Q: A lysine on one of the target's helices meets the nanobody through both packing and a hydrogen bond to its backbone. The target is the glycerol uptake operon antiterminator regulatory protein from Bacillales.

Its sequence is: MSLVDMVESQMIASVTNEEDLKYALESKANIVFLLTGNLMTITNYISQLKKAGKYVFVHLDFIDGISNSKNALTFVAENWKPTGIITTKSHIVKIANEIGLKTIQRIFLLDRSAVSKGIEMVNSCRPNAVEVLPGIMPKIIDQLSTELEFPIIAGGLIDDISEVHQALKSGALAVSSGNPEMWNFDL

The starting nanobody is: ELQLVESGGGLVQAGGSLTVSCAASGFTLRFQPMGWSRQAPGKERELVAGITVSGRTYYADTVKGRFTISRDNAKNTLYLQMNSLKPEDTAMYYCARYYLVSPDSYEASYWGQGTQVTVSG

How do the two fit together?

A: The complexes are computer models, and every outcome is a prediction drawn from them, not a measurement. Numbering runs sequentially along each chain, with no antibody scheme. That lysine is target K169, touched by R97 and Y99 of the binder's CDR3. In CDR1, R30 forms a salt bridge with target D5, and F31 rests against target V4, E149, F150 and P151. CDR2 lies by target V7, E8 and L173.

Q: What does the swap Q32R do in CDR1?

A: It ranks far worse than the start. Binder Q32 sits against target G171 and hydrogen-bonds to its backbone, whereas the variant has no reliable placement. Arginine may be too long for so close an approach.

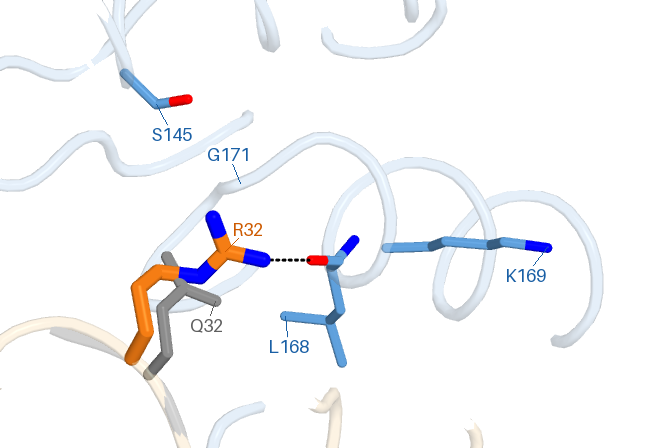
Q32R beside target S145, L168, K169 and G171, with the old side chain gray, the new one orange and target residues blue. Only one of the repeated predictions is pictured each time, with dashes for its possible hydrogen bonds; the text goes by what most predictions agree on, which may be fewer bonds.

Q: And R97D, in CDR3?

A: It is predicted to bind far worse. Binder R97 hydrogen-bonds to the backbone of target K169, and with aspartate the model cannot settle on a complex. A short, acidic side chain probably cannot replace that bond.

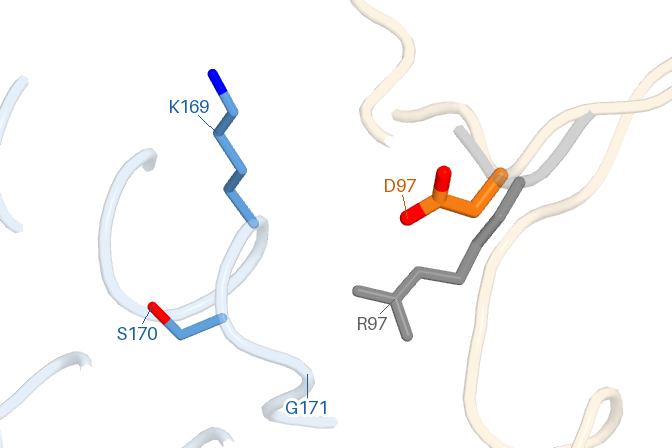
R97D with target K169, S170 and G171.

Q: What about V53K together with L100I?

A: The pair ranks far worse. Binder V53 lies against target V7 and L173, and binder L100 against target L187, but the variant's pose is uncertain. A charge among hydrophobic residues could be costly, though this trial cannot separate the swaps.

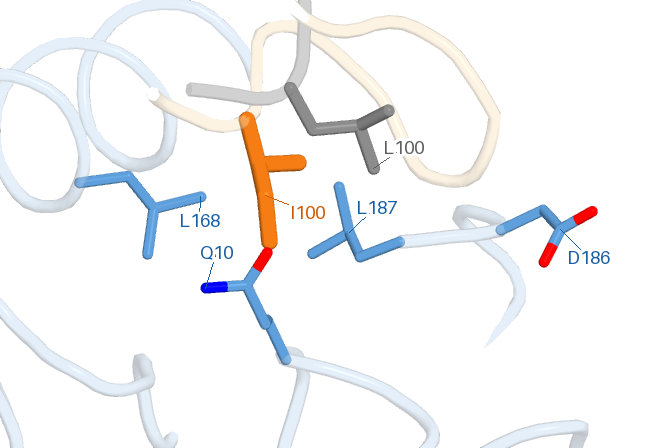
L100I overlaid on the earlier design's pose, with target Q10, L168, D186 and L187.

Q: How does S109F fare in CDR3?

A: The modelled interaction gets much weaker. Serine only grazes target K169, while phenylalanine presses against it, and binder P33 and V53 gain contacts with target Q10 and V4, respectively. However, binder V101 loses its backbone hydrogen bond to target H165, suggesting that the ring shifts the fit unfavorably.

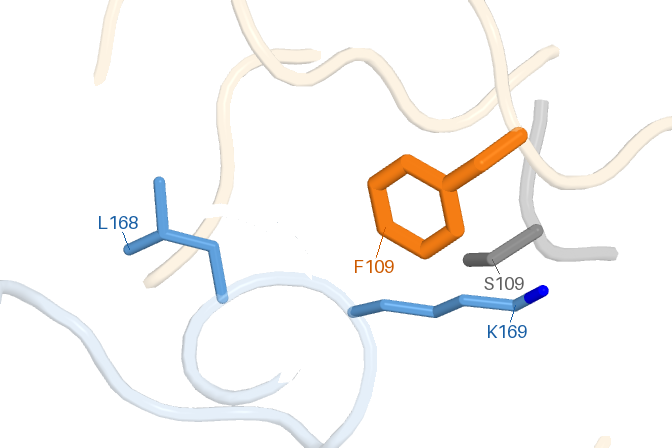
S109F near target L168 and K169.

Q: What happens with P103R, in the same loop?

A: It ranks better and becomes the current lead. Proline hardly reaches target D186, whereas arginine lies against both D186 and L187. Its length, and perhaps its positive charge, seem to suit this acidic end of the target.

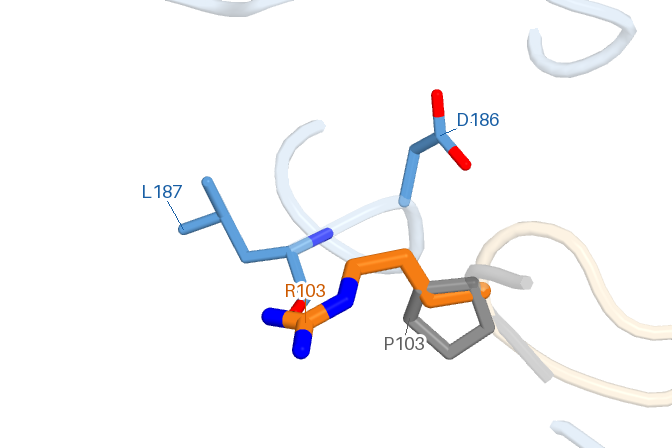
P103R with target D186 and L187.

Q: Building on that, what do R56K and R97I do?

A: By the model, this variant is far less likely to bind. In the current lead, binder R56 in CDR2 only brushes target E8, while binder R97 bonds to the backbone of target K169. No dependable pose emerges after the swaps. Isoleucine's side chain cannot hydrogen-bond, a plausible cause, although R56K may contribute.

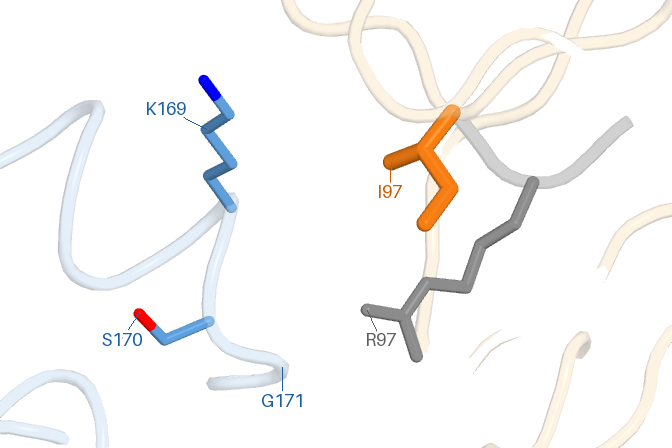
R97I beside target K169, S170 and G171.

Q: How about Y99T, in CDR3?

A: It ranks worse. Tyrosine rests on target L168 and K169, and threonine touches both plus H165. Yet binder V101 loses its backbone bond to target H165, and binder R103 comes away from target D186. The smaller residue may support the loop less well.

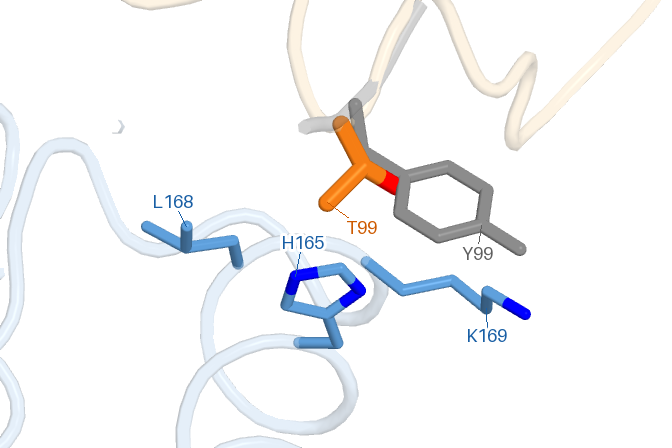
Y99T with target H165, L168 and K169.

Q: And Y99H?

A: It is predicted to bind worse. Histidine keeps a ring against target L168 and K169, just as tyrosine does, so the contacts do not explain the drop.

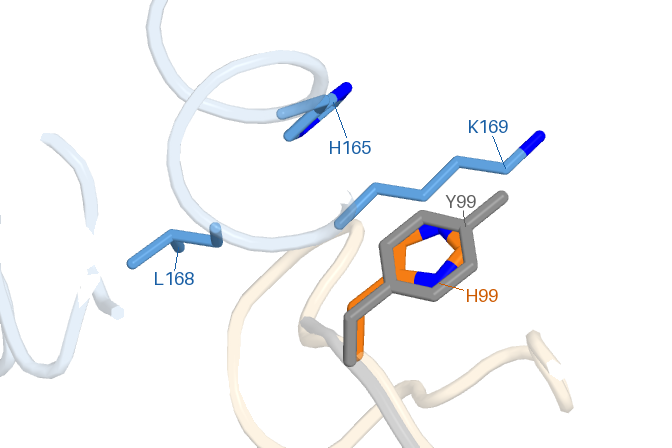
Y99H near target H165, L168 and K169.

Q: What comes of R97S?

A: The modelled interaction becomes much weaker. Arginine's bond to the backbone of target K169 gives way to an uncertain pose. Serine can donate a hydrogen bond, but probably lacks the reach.

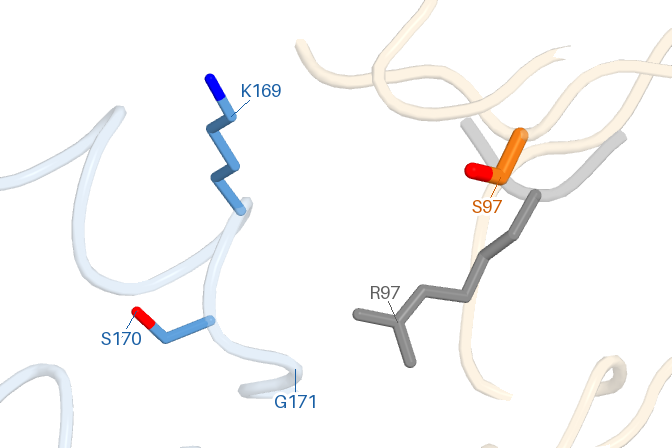
R97S with target K169, S170 and G171.

Q: Where does Y99Q rank?

A: Far worse than the current lead. The model cannot place this variant reliably, and flexible, polar glutamine may be a poor substitute for a broad ring over target L168 and K169.

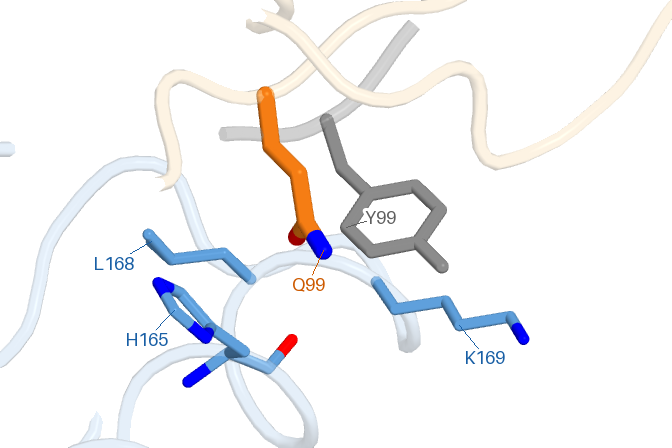
Y99Q beside target H165, L168 and K169.

Q: What about Y58N, in CDR2?

A: It is predicted to bind far better, and joins P103R in the current lead. Neither tyrosine nor asparagine touches the target consistently here, but binder Y99 and V101 both gain packing against target H165. The benefit appears indirect, by a route the contacts do not reveal.

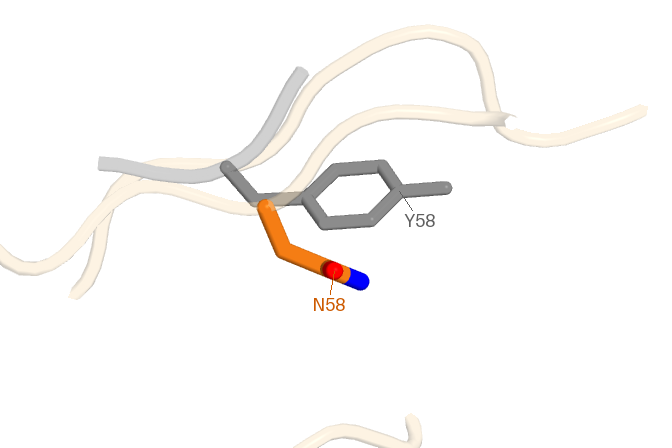
Y58N, with no target residue close enough to be drawn.

Q: And V53A with T57I, both in CDR2?

A: Together they rank better, so both enter the current lead. Valine rests against target L173, while alanine only skims target V4, D5 and L173. Binder position 57 has no lasting contact either way. Binder S54 now meets target D5 and hydrogen-bonds to the backbone of target V7, although binder L100 leaves target L187. A smaller neighbor may let S54 settle closer, but neither swap can be credited alone.

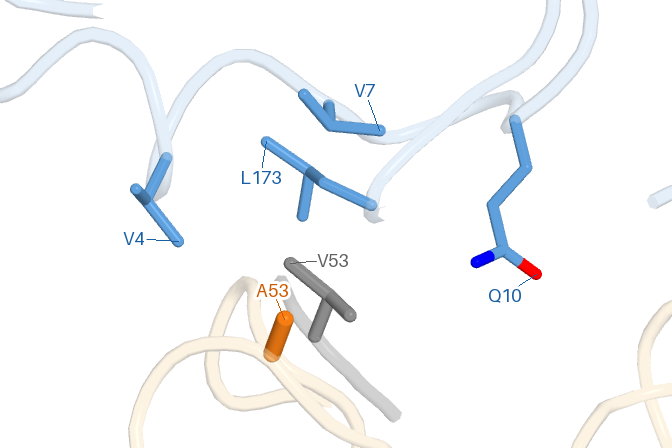
V53A with target V4, V7, Q10 and L173.

Q: How does Y99N do on that design?

A: It is far less likely to bind, by the model. Tyrosine now covers target H165, L168 and K169, while the asparagine variant finds no trustworthy pose. A small amide presumably cannot cover the same surface.

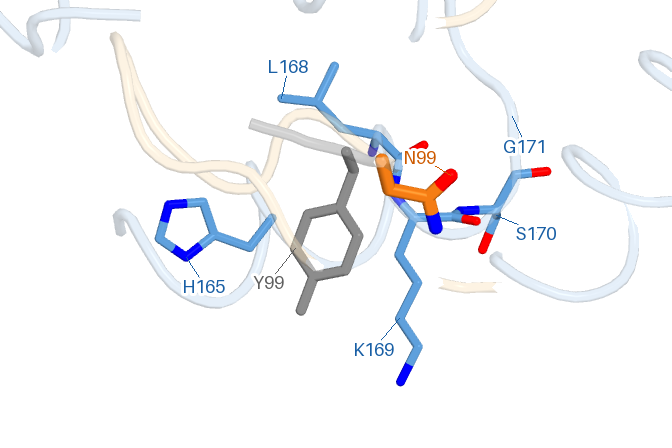
Y99N overlaid on the earlier design's pose, with target H165, L168, K169, S170 and G171.

Q: What do T28R in CDR1 and S54K in CDR2 do together?

A: They rank far worse. Binder T28 grazes target L148 and E149, and arginine merely grazes E149. Lysine stays against target D5 and forms a salt bridge with target E8, but lacks serine's bond to the target V7 backbone. Binder G26 gains a backbone bond to target T146, and binder L100 regains target L187. The lost bond may outweigh these gains, though either swap could be responsible.

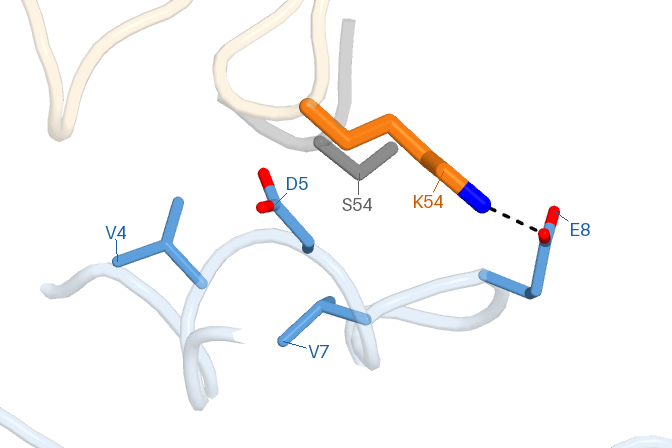
S54K near target V4, D5, V7 and E8.

Q: What happens with Y99K?

A: The modelled interaction gets much weaker. The ring's packing on target H165, L168 and K169 is replaced by no clear arrangement. Lysine lacks a flat face and would bring a positive charge near target K169, either of which might hurt.

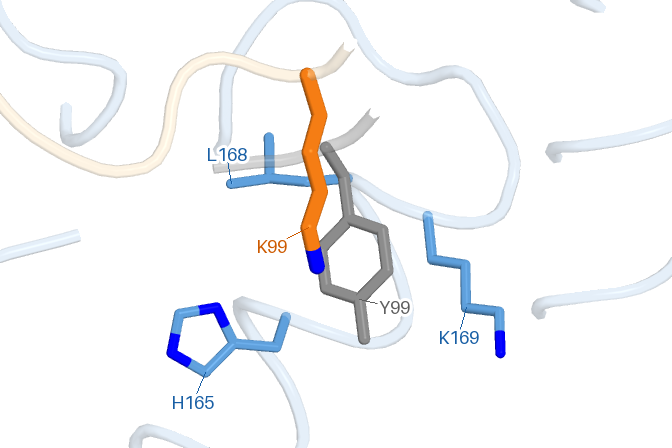
Y99K with target H165, L168 and K169.

Q: And S54R alone?

A: It is predicted to bind far worse. Arginine lies against target D5 and E8, bonding to the D5 backbone and forming a salt bridge with E8. The binder's G26 and L100 contacts appear again, and binder R103 forms a salt bridge with target D186. But the bond to target V7 goes, as does the packing of binder Y99 and V101 on target H165. A long side chain here seems to disturb the wider fit.

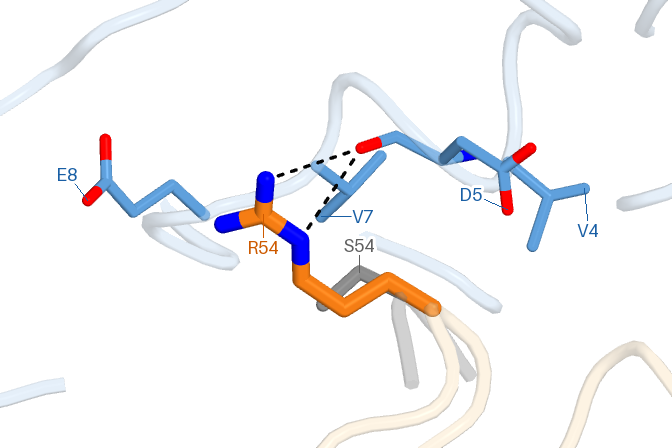
S54R beside target V4, D5, V7 and E8.

Q: How does R97N fare?

A: It ranks far worse, with no convincing pose. Like the other replacements here, asparagine is shorter than arginine and lacks its positive charge, so it probably cannot maintain the bond to the target K169 backbone.

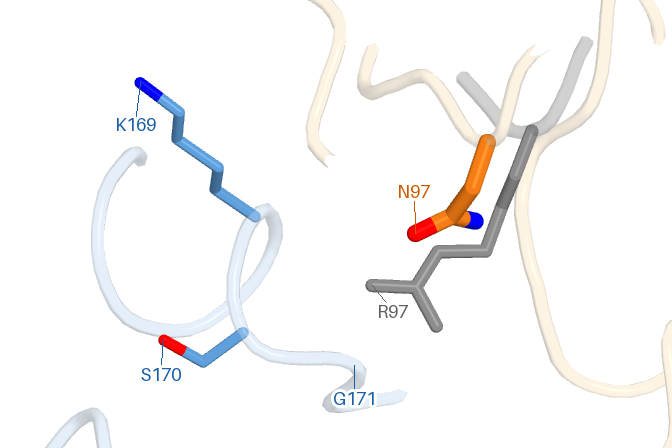
R97N with target K169, S170 and G171.

Q: Which design ranks best overall?

A: The one carrying V53A, T57I, Y58N and P103R. It is predicted to bind far better than the start, and its interface is modelled with confidence.

Its sequence is: ELQLVESGGGLVQAGGSLTVSCAASGFTLRFQPMGWSRQAPGKERELVAGITASGRINYADTVKGRFTISRDNAKNTLYLQMNSLKPEDTAMYYCARYYLVSRDSYEASYWGQGTQVTVSG

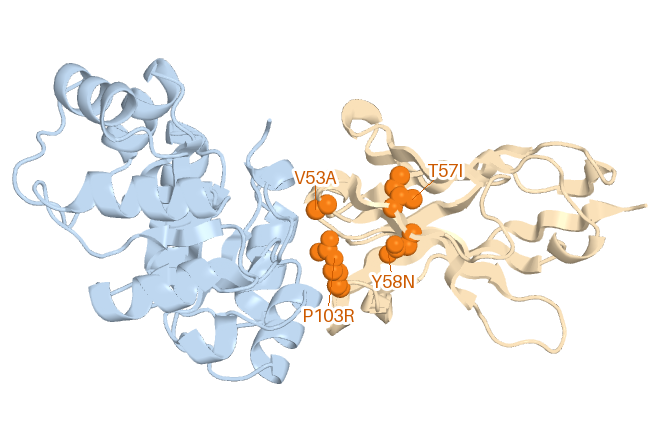
The whole final complex, with the target pale blue, the binder pale orange and side chains that differ from the start as orange spheres.

Q: What does this target want from a binder?

A: The predictions favor side chains sized to hydrogen-bond with the target's backbone: binder R97 to target K169, binder Q32 to target G171, and the small binder S54 to target V7. They favor tyrosine at binder position 99 across target H165, L168 and K169, with binder V101 also holding H165 and binder R103 reaching target D186. Binder R30 and F31 supply a salt bridge and aromatic packing, though no trial varies them. In CDR2, N58 and the pairing of A53 with I57 are preferred despite little direct contact.

The predictions argue against replacing binder R97 or Y99, putting long, positive side chains at binder positions 32 or 54, or placing phenylalanine at 109. Extra packing or salt bridges do not appear to compensate when the backbone hydrogen bonds already in place are lost.